Client: The target is a carboxypeptidase regulatory-like domain-containing protein from Variovorax.

Target sequence: MSDKFDARAPWDASFAARLPGKLLLVGLTYLDADGKLIDKQQIFGRIMSATPRDGISLRLEGRRTGERYSLPPDTRAFRKVRPGQYRLHATGEVVVDPDYTVTFTIQKQARRPPATIH

Starting nanobody, numbered sequentially: EVQLVESGGGLVRAGGSLRLSCAASLRTSDSYTDAFGWFRQDPGKEREFVAAIKGSNGSKSYPDSVKGRFTISKDNARNAVYLQMNNLKPEDTAVYYCAVLVWEFPSGPVRYYWGQGTQVTVSS

Predicted complex (target, then binder):
């Protein structure tokens, strides 16, 4: 059952095997439960590993140097980028020659009215 | 934690249509839905894959047994998935389960969540 999900997931193993060492620029778009935009963030770092179970593991750079961050195992979300300097709007950081970019939309849980919780 | 609520099952004559719905209640924050799926199961048999839709690009997948008759779709704002079932046949009779693959930032891993199922019965 779960094997069918996994077996039919479009994981590109040969592409994924080439990702370690690559520089990735990540866009994170946060939505509330109603689909309304809450926030956008950008992070970047080196890809340490890429597996279908554990996703895309990063070691972040810039303001978050040394921090670990993992992304969903979705190799089709990757876009190759042209060489150049990319200025991150929110922080002013400059990313030089990233290999790829990726964007994920993240759902925040809506708070439920408290009944007996807390 | 993710809770799935299915609805839309029932009794229908052969040749009829039903639309199943599944709403995912994402109790954990900072989540990404990798895929939604529908499966079905007769008593004493293995669950059978029916349909899947990828969260990232909306690509859809069906086995030959339902291709052309069933359509999966999603509503990202409601975090919900639907299965439109047309030209139903007695062999489509089963308990239908919604499933979702969820990634929780910042570490994962991908986790699978299943609904409780909804009965679909197609009479001759």
């Amino acid at each position: 059952m779960s094997d069918k999900f996994d077996a039919r997931a479009p994981w590109d193993a040969s592409f994924a095997a080439r990702l370690p060492g690559k520089l990735l620029l990540v866009g994170l778009t946060y939505l509330d439960a109603d689909g309304k935009l809450i926030d956008k963030q950008q992070i970047f770092g080196r890809i340490m590993s890429a597996t279908p179970r554990d996703g895309i593991s990063l070691r972040l750079e810039g303001r978050r140097t040394g921090e670990r961050y993992s992304l969903p195992p979705d190799t089709r979300a990757f876009r190759k980028v042209r060489p150049g300097q990319y200025r991150l709007h929110a922080t002013g950081e400059v990313v030089v020659d990233p290999d790829y970019t990726v964007t994920f939309t993240i759902q925040k849980q809506a708070r439920r009215p408290p009944a007996t919780i807390h | 934690e993710v809770q799935l609520v299915e609805s839309g099952g029932g009794l229908v004559r052969a040749g009829g249509s039903l639309r199943l719905s599944c709403a995912a209640s994402l109790r954990t924050s900072d989540s990404y839905t990798d895929a939604f799926g529908w499966f079905r199961q007769d008593p004493g048999k293995e669950r059978e894959f029916v349909a899947a839709i990828k969260g990232s690009n909306g690509s859809k997948s069906y086995p030959d047994s339902v291709k052309g008759r069933f359509t999966i779709s999603k509503d990202n704002a409601r975090n919900a998935v639907y299965l439109q079932m047309n030209n139903l046949k007695p062999e489509d009779t089963a308990v239908y389960y919604c499933a979702v693959l969820v990634w929780e930032f910042p570490s994962g891993p991908v986790r699978y969540y299943w609904g409780q199922g909804t009965q679909v019965t197609v009479s001759s």

Consultant: Every structure and effect on binding here is computed, not measured.

Client: What does D30H+P106V do to the nanobody?

Consultant: The model finds it far less likely to bind. In CDR1, D30 forms a salt bridge with target K108 and backbone hydrogen bonding with Q107; in CDR3, P106 rests against target Y69. The variant cannot be placed reliably, and either substitution could be responsible.

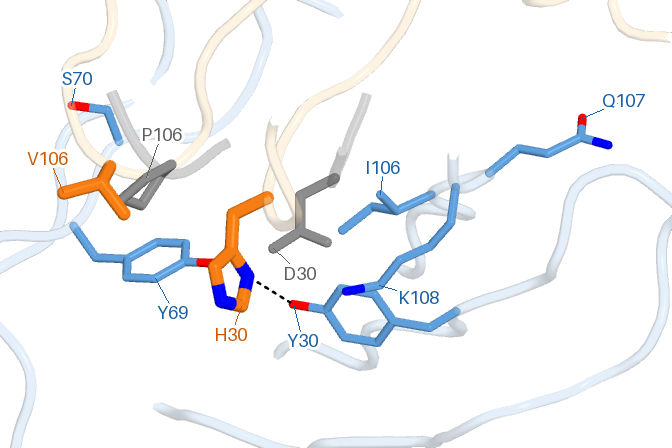
D30H+P106V near target Y69, S70, Q107 and K108, with old side chains gray, new ones orange and target residues blue. Dashes in these pictures mark polar contacts in a single prediction; a bond that most other predictions lack is treated as absent in the text.

Client: And D30T alone?

Consultant: Binding is predicted to be less likely. The pose is uncertain, but threonine lacks the negative charge that pairs with target K108, which probably matters.

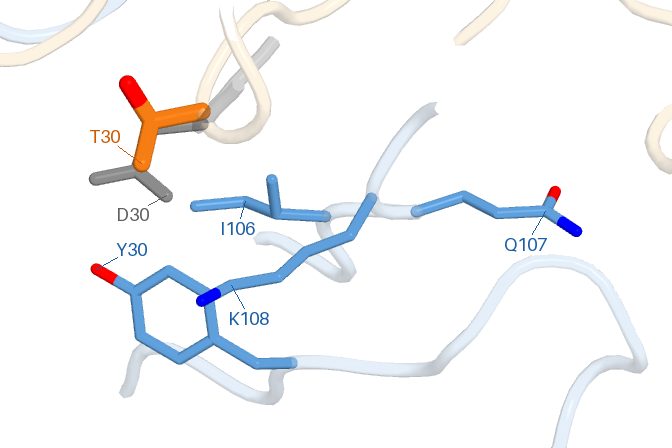
D30T near target I106, Q107 and K108.

Client: How about S31E+A99V?

Consultant: It is far less likely to bind, by the model. Binder S31 bonds to target Q107 backbone to backbone, while A99 in CDR3 grazes target F5. Either larger side chain might crowd the interface, but no dependable pose emerges.

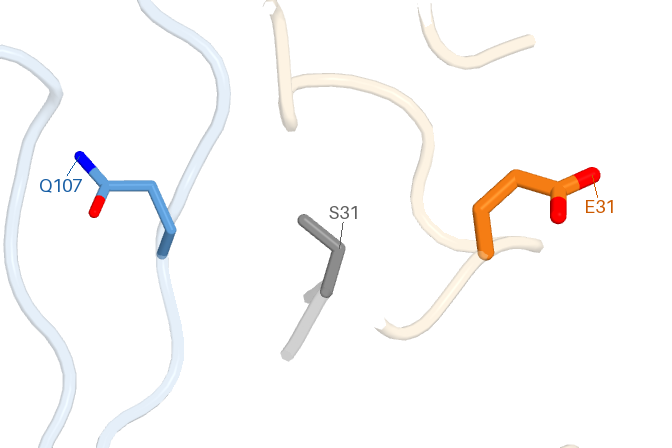
S31E, laid onto the earlier design's pose, beside target Q107.

Client: What about D30I+S107H?

Consultant: Predicted chances of binding fall sharply, with no trustworthy pose. Isoleucine cannot form the salt bridge with target K108, though replacing binder S107, which brushes target S70, may also contribute.

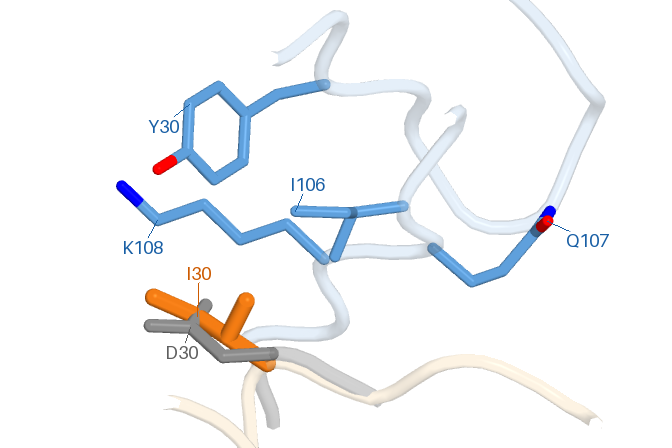
D30I near target I106, Q107 and K108.

Client: And S56F+F105V?

Consultant: Far less likely to bind, the model says. S56 in CDR2 hydrogen-bonds to target D74, and F105 in CDR3 lies against target Y69, L71, P72, F104 and I106. Phenylalanine lacks serine's hydroxyl and valine covers less surface, but the placement is too uncertain to separate these explanations.

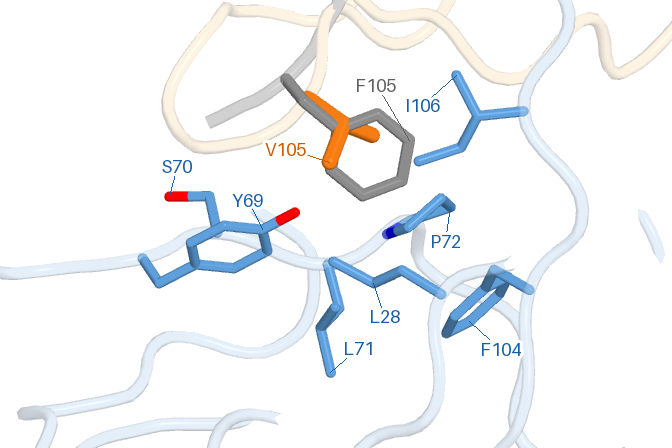
F105V near target Y69, L71, P72, F104 and I106.

Client: What happens with D30S+F105I?

Consultant: The model rates binding far less likely and settles on no pose. The charge facing target K108 and the ring against P72 and I106 both go, and either loss could matter. The starting design remains the parent.

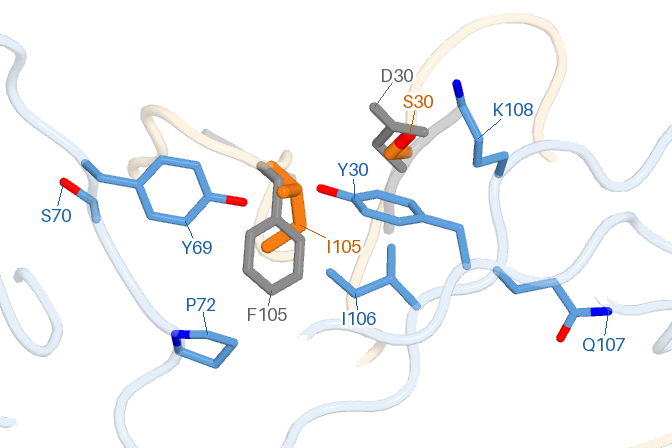
D30S+F105I near target P72, I106 and K108.

Client: How does D34V+N57G fare?

Consultant: It is far more likely to bind, by the model, and becomes the parent. Neither original residue holds a steady contact. V34 in CDR1 now skims target P10 and P73, while G57 in CDR2 stays clear. The pose shifts: binder R27 and D30 gain hydrogen bonds to the backbone of target A110 and Q109, respectively, while binder P106 leaves target Y69 and S70. Valine may suit the nonpolar prolines, or glycine may relax its loop; neither is isolated.

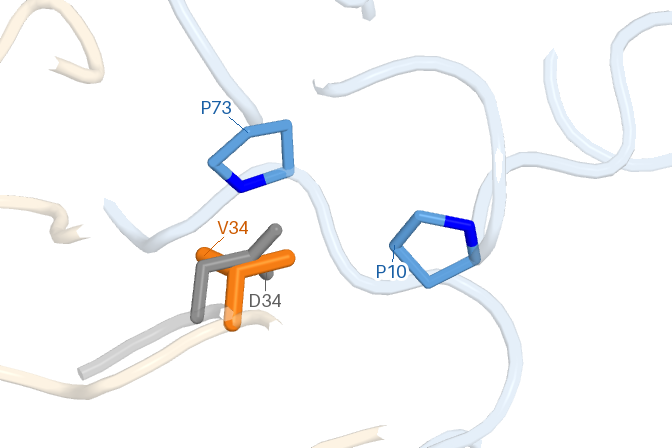
D34V near target P10 and P73.

Client: What does S31T do?

Consultant: It makes binding more likely in the model and is carried forward. The backbone bonding to target Q107 is unchanged, so the contacts don't explain the gain. Threonine's small branch might steady the loop.

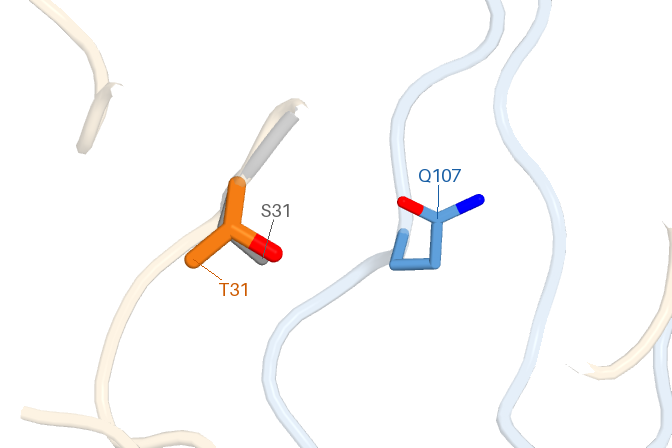
S31T beside target Q107.

Client: And A35G+K54D?

Consultant: This pair is predicted less likely to bind than the parent. In CDR1, G35 keeps little of alanine's contact with target F5. In CDR2, D54 turns an unfavorable charge pairing with target R76 into a salt bridge, but gives up lysine's contacts with target A9 and P10. Binder R27 and S56 also lose hydrogen bonds, and the new bridge apparently cannot compensate.

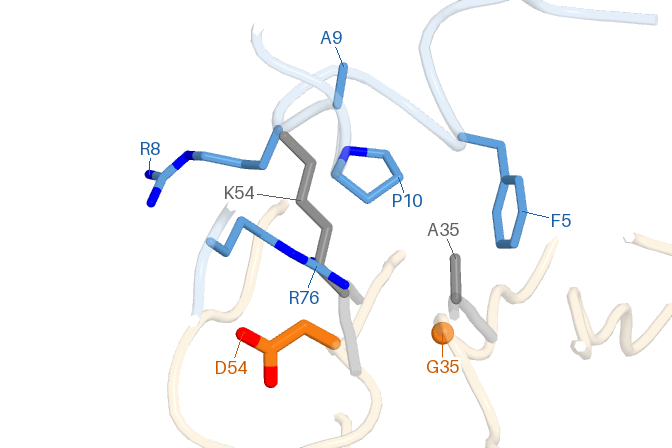
A35G+K54D near target F5, A9, P10 and R76.

Client: What about S59W+L101Y?

Consultant: The model favors it as more likely to bind, so both substitutions join the parent. W59 in CDR2 trades serine's hydrogen bond to target R76 for a glancing contact. In CDR3, Y101 lies against target A7 and R8, where leucine met F5, and binder K54 gains a hydrogen bond to the backbone of target D6. The broad ring may fit this loop better, though this round cannot divide the credit.

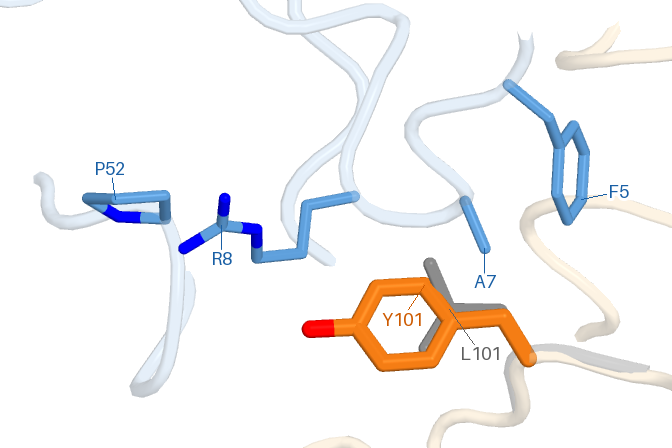
L101Y near target F5, A7 and R8.

Client: How about R27H+W103Y?

Consultant: Binding becomes less likely, by the model. H27 in CDR1 retains the backbone bonding to target A110 but loses arginine's contact with Q107. Y103 in CDR3 adds hydrogen bonding to target S70 and still covers L71 to P73, but misses D54 and G55, which tryptophan reaches. Either loss could be the cause.

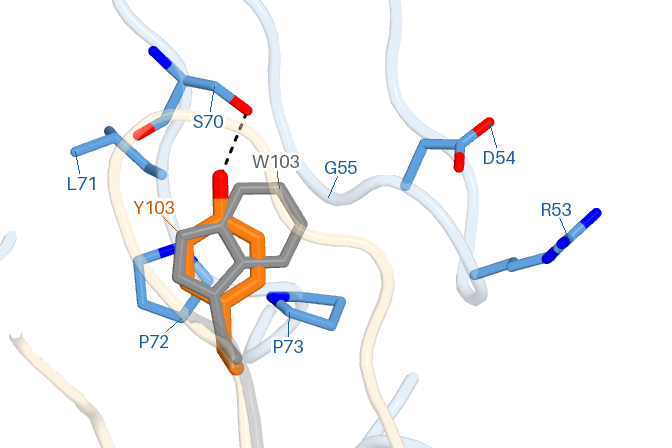
W103Y near target D54, G55 and S70 to P73.

Client: And T31S+P109R?

Consultant: It comes out far less likely to bind in the prediction. S31 keeps the bonding to target Q107 but undoes the earlier gain. In CDR3, P109 rests on target R53, whereas arginine finds no steady partner, and neighboring V110 loses target P73. Charge repulsion or lost proline rigidity may add to the drop.

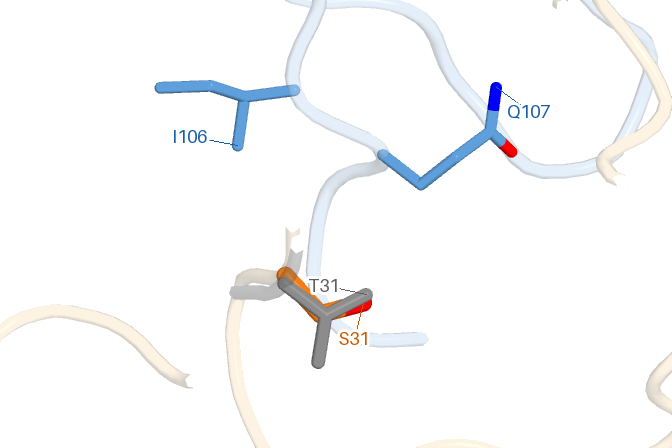
T31S near target I106 and Q107.

Client: What does Y101L do alone?

Consultant: The model makes it less likely to bind. Leucine touches target R8 but not A7, and the pose shifts, costing binder R27 and D30 their bonds to target A110 and Q109 despite gains elsewhere. This isolates a benefit of tyrosine, perhaps from holding the nanobody in position.

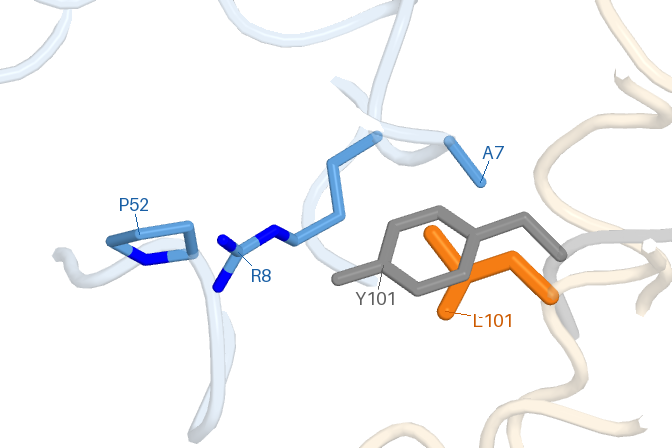
Y101L near target A7 and R8.

Client: And K54I+W103Y?

Consultant: It is about as likely to bind as the parent, by the model, so the parent stays. Y103 again trades target D54 and G55 for hydrogen bonding to S70. I54 loses target D6 and A9 but meets P10, as does binder V34. These nonpolar contacts may offset a loss, or tyrosine may simply be tolerated.

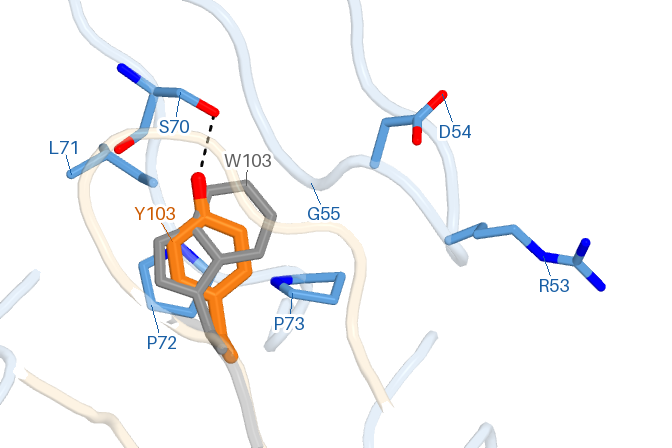
W103Y near target D54, G55 and S70 to P73.

Client: How does T31I+F36Y fare?

Consultant: Its predicted likelihood of binding is lower. I31 retains the backbone bonding to target Q107, and CDR1's Y36 grazes target F5 just as phenylalanine does. Binder K54 and S56 lose hydrogen bonds to target D6 and D74, but the local contacts don't explain why.

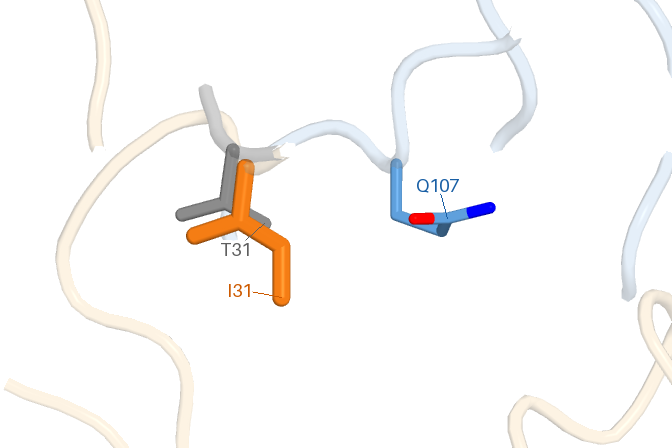
T31I beside target Q107.

Client: What about F105Y?

Consultant: Less likely to bind, according to the model. The ring still meets target P72 and I106, and framework contacts with target D3 even appear, so contacts don't account for it. The added hydroxyl may sit poorly on this nonpolar patch.

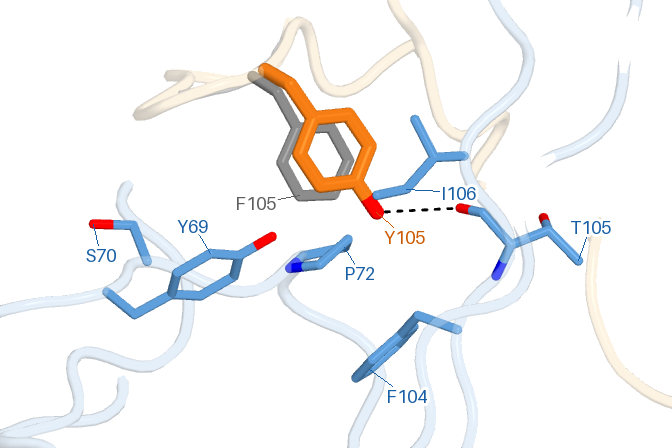
F105Y near target P72, F104 and I106.

Client: Which design is best overall?

Consultant: The one carrying S31T+D34V+N57G+S59W+L101Y. By the model, it is far more likely to bind than the start, and its interface is confidently predicted.

Final sequence: EVQLVESGGGLVRAGGSLRLSCAASLRTSDTYTVAFGWFRQDPGKEREFVAAIKGSGGWKSYPDSVKGRFTISKDNARNAVYLQMNNLKPEDTAVYYCAVYVWEFPSGPVRYYWGQGTQVTVSS

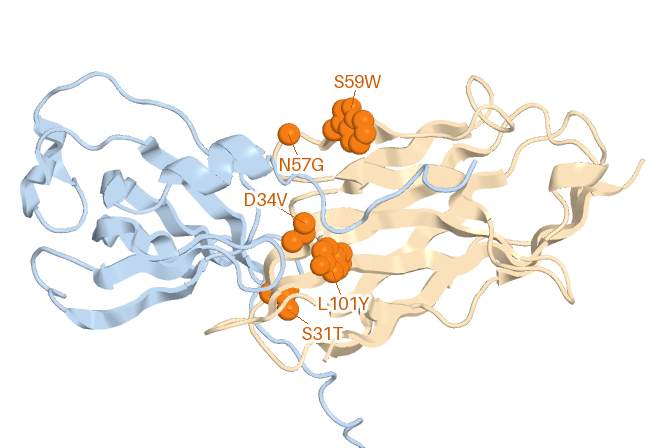
The whole final complex, with the target pale blue, the binder pale orange and side chains that differ from the start as orange spheres.

Client: What does this target want from a binder?

Consultant: The predictions favor a CDR1 bonded along the backbone of target Q107 to A110, with acidic D30 facing K108 and threonine at binder position 31. They favor aromatic rings across the central surface: binder Y32 against target P72 and F104, W103 over D54, G55 and S70 to P73, and F105 against P72 and I106. At the target's N-terminal loop, framework F39 and F49 meet F5, and binder Y101 covers A7 and R8. Binder P109 and V110 rest on target R53. V34 with G57 is favored as a pair, while W59's own contribution is unknown.

The predictions argue against removing the charge at binder position 30, putting leucine at 101 or adding a hydroxyl at 105. Aliphatic residues at 105 and arginine at 109 are also suspect, though seen only alongside other substitutions. A new salt bridge or hydrogen bond is no assurance of a predicted gain when existing contacts go with it.